Biochemist: How does a binder grip a surface of small alanines and larger hydrophobic side chains, interspersed with histidines and charged groups? That is the problem at this site on a Nudix hydrolase domain-containing protein from Actinomycetes.

The target sequence is: MKVAPVGVRESAIAMLSQWRAPDPAQDSLRHAVLAFLHARADACLRECEAGHITASTLVLDERGHVLLTLHPRLGRWVQLGGHCEDDHDIVAAALREATEESGIDNLLIDPELVAVHVHPVTCSLGVPTRHLDLQFVARAPAGAQITVSEESDDLQWWPPDALPPGTDHALRYLVDRAAQRA

The starting minibinder, 71 residues long, is: NEEDEENEELMEVFADSLKKIIEYMDDEDVFNFIDFLLGFVEHEGSESFYEWFDDLAEEYPDYFDEFYRRR

Structure prediction before any mutation:
Amino acid sequence: MKVAPVGVRESAIAMLSQWRAPDPAQDSLRHAVLAFLHARADACLRECEAGHITASTLVLDERGHVLLTLHPRLGRWVQLGGHCEDDHDIVAAALREATEESGIDNLLIDPELVAVHVHPVTCSLGVPTRHLDLQFVARAPAGAQITVSEESDDLQWWPPDALPPGTDHALRYLVDRAAQRA
Amino acid sequence: NEEDEENEELMEVFADSLKKIIEYMDDEDVFNFIDFLLGFVEHEGSESFYEWFDDLAEEYPDYFDEFYRRR
Repeated sequence: MKVAPVGVRESAIAMLSQWRAPDPAQDSLRHAVLAFLHARADACLRECEAGHITASTLVLDERGHVLLTLHPRLGRWVQLGGHCEDDHDIVAAALREATEESGIDNLLIDPELVAVHVHPVTCSLGVPTRHLDLQFVARAPAGAQITVSEESDDLQWWPPDALPPGTDHALRYLVDRAAQRA
Repeated sequence: NEEDEENEELMEVFADSLKKIIEYMDDEDVFNFIDFLLGFVEHEGSESFYEWFDDLAEEYPDYFDEFYRRR
């Protein structure tokens, strides 16, 4: 039996408790995710089938273009992200996933939470679950080289005002929030 | 008792969150959140959570009927 690192769950709780959500919908999601974190000691473990915390990162280059990966099962472009592991905190989890999926070793992640999203997903074992996703922004250094991971069909930079077809509401929201921070 | 009070607070937060999500977000976000609530209730397995979920579905029958139709 594996237990979530105390630092990841505690850091997510602390972050959401202190976060000033940008609008009423995000504030409602903040409260719901925070309540879930308090209710479930295993909230950050993928074994929590009710749902579990994930971390994702929208990576921007010097032009303000966003790095998206093509999800093989959904056929849809999304930001980089994944499950928490032995990470020290939630920002470390977001940075690790973005580094692994992009191949960029020196991403500069902003530790301030950008957005929260909840969505259904089917895990690798075919079990339906939900991701309660904490979303961050990171910057790539000029000239950074990207490398498509084995888990992705494609990895490309996209202009924020010309995102790929089929982009869902959550991604558009995250991109808009990231642009406001730039 | 302490556990019942904690569960009641959780249910109140979840219900209030759904209300705001319905008010401010599109239908897909609403269905995603209902799906999360169902998953949580099923995982907990508690009779009080199932009763609460049924009450919530009666409050928002159009959203819950459509949610189940999409499953």

Structural biologist: All the structures and binding outcomes here come from computation, not measurement. Two binder helices lie against the site. Each step edits the parent sequence, meaning the best binder so far.

Biochemist: Should Tyr24→Phe bind worse than the parent sequence?

Structural biologist: Yes, it is predicted to bind far worse. Tyr24, in the binder's first helix, rests on target Pro24 and Ala25, while the variant has no reliable placement. Only the hydroxyl is removed, which suggests that it matters, though the contacts don't show why.

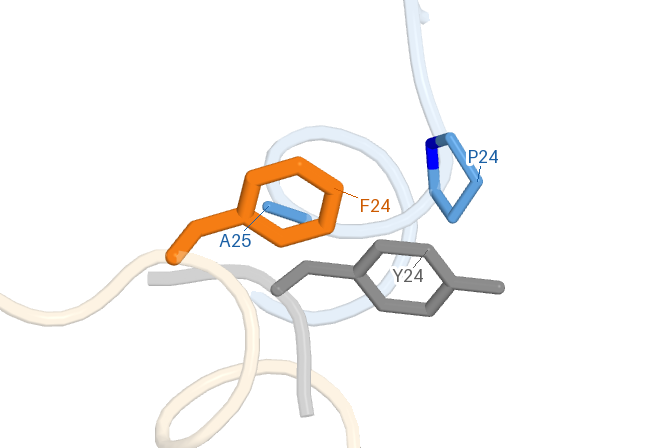
Tyr24→Phe overlaid on the parent pose near target Pro24 and Ala25, with the old side chain gray, the new one orange and target residues blue. Here and below, any dashes link polar atoms that lie close in one sampled model; the text goes by what most predictions agree on, which may be fewer bonds.

Biochemist: Does Val13→Gln gain or lose affinity?

Structural biologist: It loses a great deal of predicted affinity. Val13, also in the first helix, sits against target His31 and Ala35, and with glutamine no convincing complex emerges. A flexible polar amide may be a poor substitute for branched hydrocarbon here.

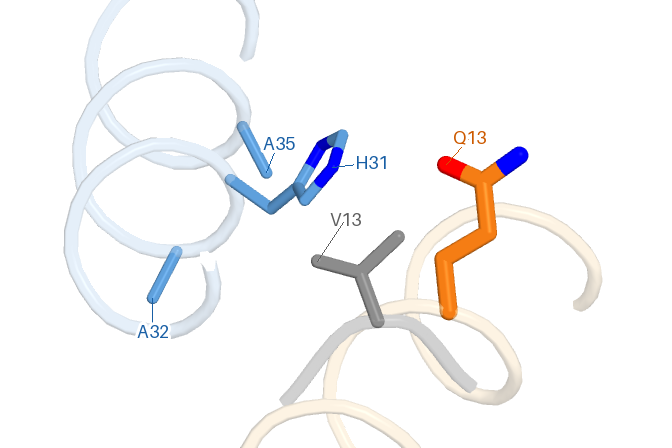
Val13→Gln on the parent pose, with target His31, Ala32 and Ala35.

Biochemist: Does Phe14→Ile give the target a stronger partner?

Structural biologist: No, a much weaker one is predicted. This first-helix ring covers target Ala32, and the variant's binding position is uncertain. Isoleucine probably cannot spread over such a small side chain as a broad ring does.

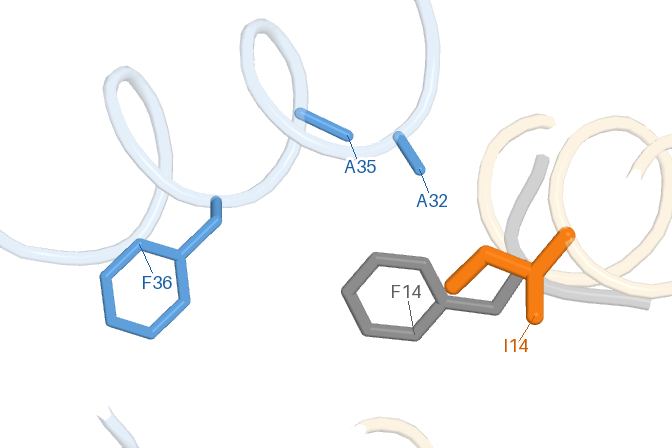
Phe14→Ile beside target Ala32, Ala35 and Phe36.

Biochemist: Would the binder's Phe36→Tyr weaken binding?

Structural biologist: Yes, severely, according to the prediction. From the second helix, binder Phe36 meets a hydrophobic cluster, the target's own Phe36, Val118 and Leu132. The tyrosine variant cannot be placed with confidence, perhaps because burying a hydroxyl there costs its hydrogen bonds to water.

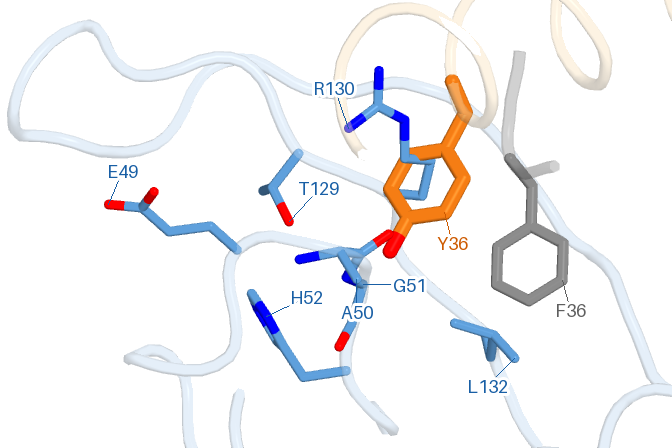
Phe36→Tyr on the parent pose, with target residues including Glu49, Ala50, Arg130 and Leu132.

Biochemist: Is affinity gained or lost with Val13→Ala?

Structural biologist: Lost, and the computed drop is large. Alanine lacks the branches that valine lays against target His31 and Ala35, and no dependable pose remains. Being nonpolar seems insufficient without enough bulk.

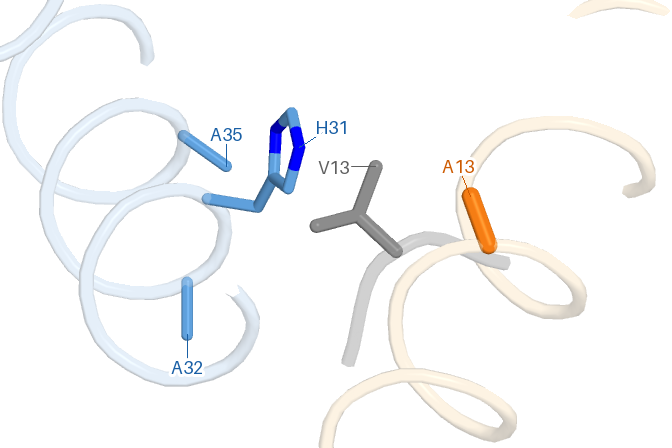
Val13→Ala on the parent pose, near target His31, Ala32 and Ala35.

Biochemist: Would Asn32→His make a stronger partner?

Structural biologist: No, it is expected to be weaker. Both side chains reach from the second helix to target His119 and Pro120, so the contacts leave the loss unexplained.

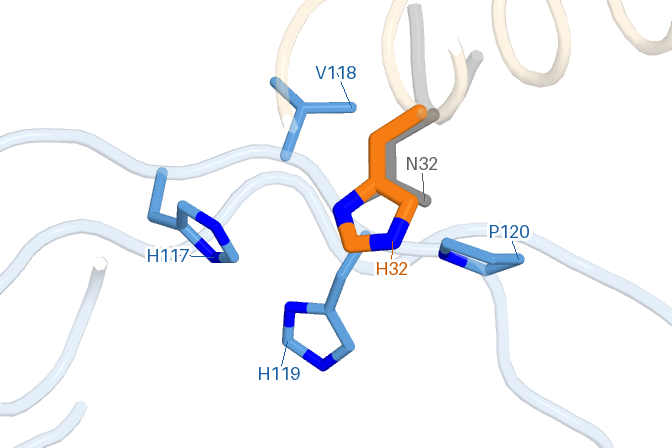
Asn32→His with target His117, Val118, His119 and Pro120.

Biochemist: Should we expect poorer binding from the binder's Phe36→Arg?

Structural biologist: Yes, the modelled binding is far poorer. Arginine brings a charge to where the ring meets target Phe36, Val118 and Leu132, and the complex becomes uncertain. As with tyrosine, this cluster appears inhospitable to a polar group.

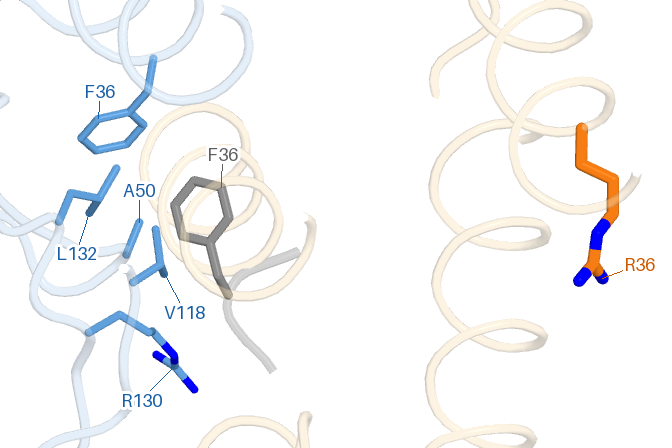
Phe36→Arg on the parent pose, with target Phe36, Val118, Arg130 and Leu132.

Biochemist: Which way does Glu3→Gln move affinity?

Structural biologist: It gains predicted affinity, so Gln3 enters the parent sequence. Neither residue at this position early in the first helix keeps a steady contact with the target. Removing a negative charge from an acidic binder might improve the overall electrostatics, but that is conjecture.

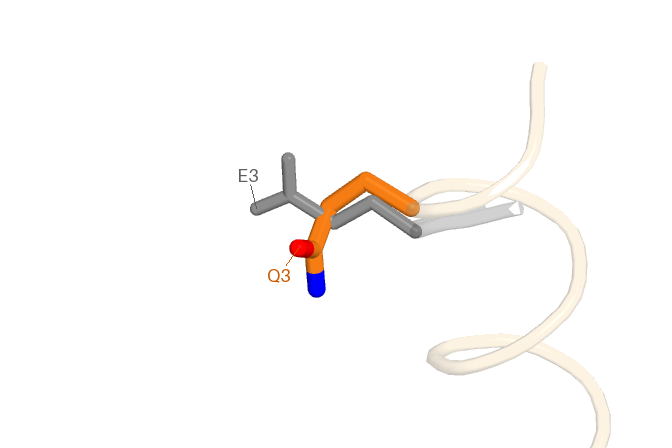
Glu3→Gln, with no target residue close enough to draw.

Biochemist: On that new parent, does Ile21→Leu offer a stronger partner?

Structural biologist: No, a roughly equivalent one in the prediction, so Ile21 stays. In the first helix, isoleucine touches target Leu29, whereas leucine also reaches Ala25 and Ser28. Meanwhile, binder Phe40 loses its contact with target Ala39, so the changes may cancel.

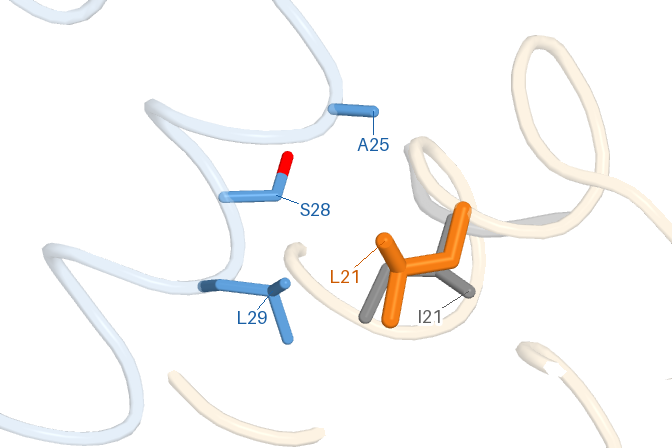
Ile21→Leu beside target Ala25, Ser28 and Leu29.

Biochemist: Is His43→Asp likely to bind worse than the parent sequence?

Structural biologist: Yes, far worse, as computed. His43, in the second helix, lies against target Glu49 and Ala50 and hydrogen-bonds to that glutamate. The variant finds no trustworthy pose, plausibly because aspartate is shorter and its carboxylate repels the target's.

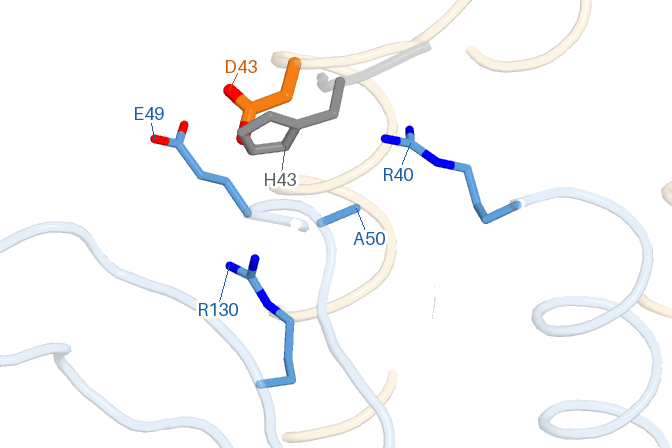
His43→Asp on the parent pose, with target Arg40, Glu49, Ala50 and Arg130.

Biochemist: Tell me whether Asp29→Gln gains or loses affinity.

Structural biologist: It is predicted to lose affinity. Asp29, in the second helix, only grazes target His117 and His169. Glutamine forms a hydrogen bond to His169, and binder Phe36 picks up target Arg130. Those additions don't explain the loss, but they show that extra contacts need not improve a design.

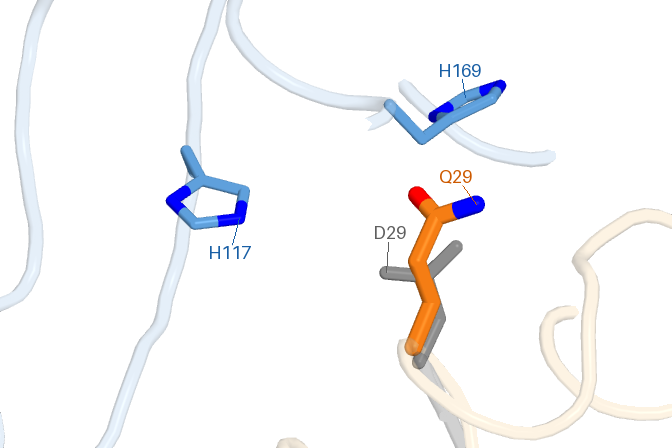
Asp29→Gln near target His117 and His169.

Biochemist: Does the target get a stronger partner from Phe40→Leu?

Structural biologist: No, a far weaker one is expected. Phe40, in the second helix, spans target Phe36, Ala39 and Arg40, of which leucine keeps only Phe36. Elsewhere, binder Phe14 gains target Ala35 and binder Tyr24 gains target Ala25, while binder Ser17 stops packing against target Ser28. The ring's breadth may help seat the whole binder.

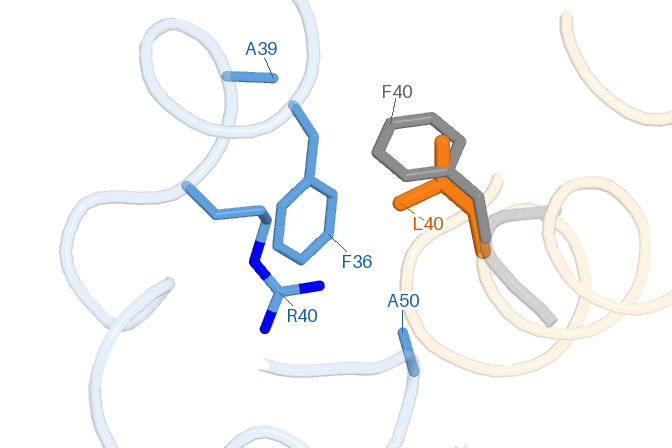
Phe40→Leu with target Phe36, Ala39, Arg40 and Ala50.

Biochemist: Should Val13→Ile bind worse?

Structural biologist: No, it is predicted to bind better, and Ile13 joins Gln3 in the parent sequence. Its target partners remain His31 and Ala35. Isoleucine keeps the nonpolar branching that glutamine and alanine lack, and its extra carbon probably fills the space more snugly.

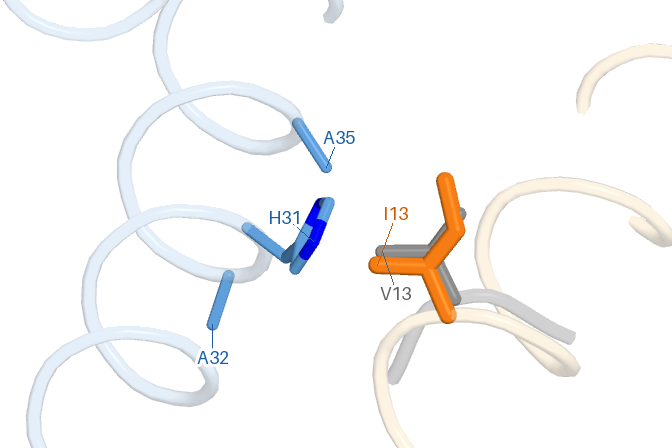
Val13→Ile beside target His31, Ala32 and Ala35.

Biochemist: Does Met25→Ser raise or lower affinity?

Structural biologist: It raises the computed affinity and is carried forward. Met25, in the loop between the two helices, leans on target Ala25, which serine merely brushes. Binder Ile21 gains contact with target Ser28, while binder His43 loses its hydrogen bond to target Glu49. A small polar residue may let the loop settle better, though the contacts alone don't establish that.

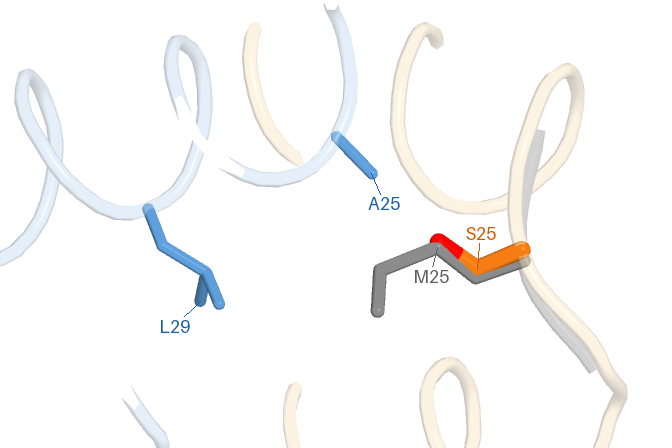
Met25→Ser near target Ala25 and Leu29.

Biochemist: Does the binder's Phe36→Ile yield a stronger partner?

Structural biologist: No, the prediction is for a much weaker one. Without the ring against target Phe36, Val118 and Leu132, there is no well-defined complex. Since tyrosine and arginine also fare badly, the cluster seems to need both aromatic shape and a wholly nonpolar side chain.

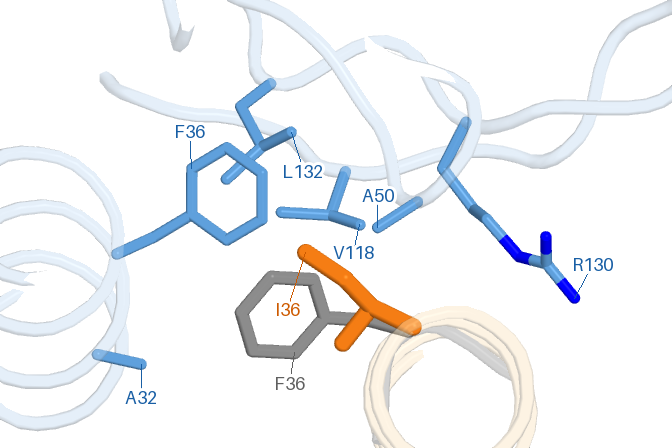
Phe36→Ile on the parent pose, with target Ala32, Phe36, Val118 and Leu132.

Biochemist: Which design comes out best overall?

Structural biologist: Glu3→Gln/Val13→Ile/Met25→Ser, which has a confidently modelled interface and is predicted to bind far better than the starting design.

Its sequence is: NEQDEENEELMEIFADSLKKIIEYSDDEDVFNFIDFLLGFVEHEGSESFYEWFDDLAEEYPDYFDEFYRRR

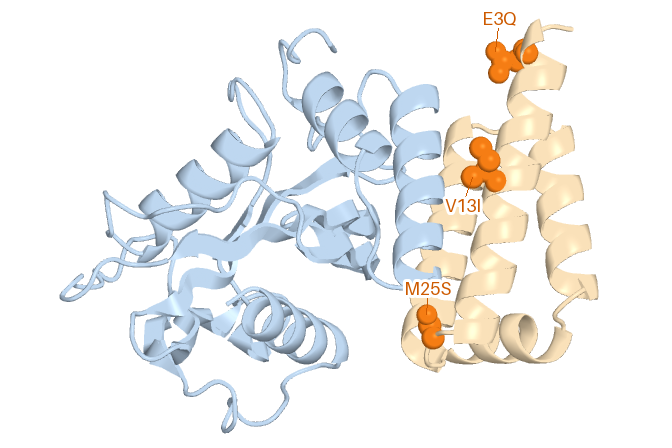
The final complex, with the target pale blue, the binder pale orange and the side chains of Glu3→Gln/Val13→Ile/Met25→Ser as orange spheres.

Biochemist: So what does this target want from a binder?

Structural biologist: The predictions favor phenylalanine at binder positions 14, 36 and 40, covering the target's alanines and its Phe36, Val118 and Leu132 cluster. On the binder they also favor a branched hydrocarbon at 13, preferably isoleucine, tyrosine at 24, and histidine at 43, whose hydrogen bond appears dispensable. Position 21 accepts isoleucine or leucine, while Gln3, Ser25, Asp29 and Asn32 each beat the one alternative compared. Binder Asp35 and Glu44 form modelled salt bridges with target Arg130 and Arg40, respectively, although no step tests them.

The predictions argue against swapping those phenylalanines for aliphatic side chains, putting polar groups at binder positions 13 or 36, shrinking 13, removing Tyr24's hydroxyl, or setting a negative charge opposite target Glu49.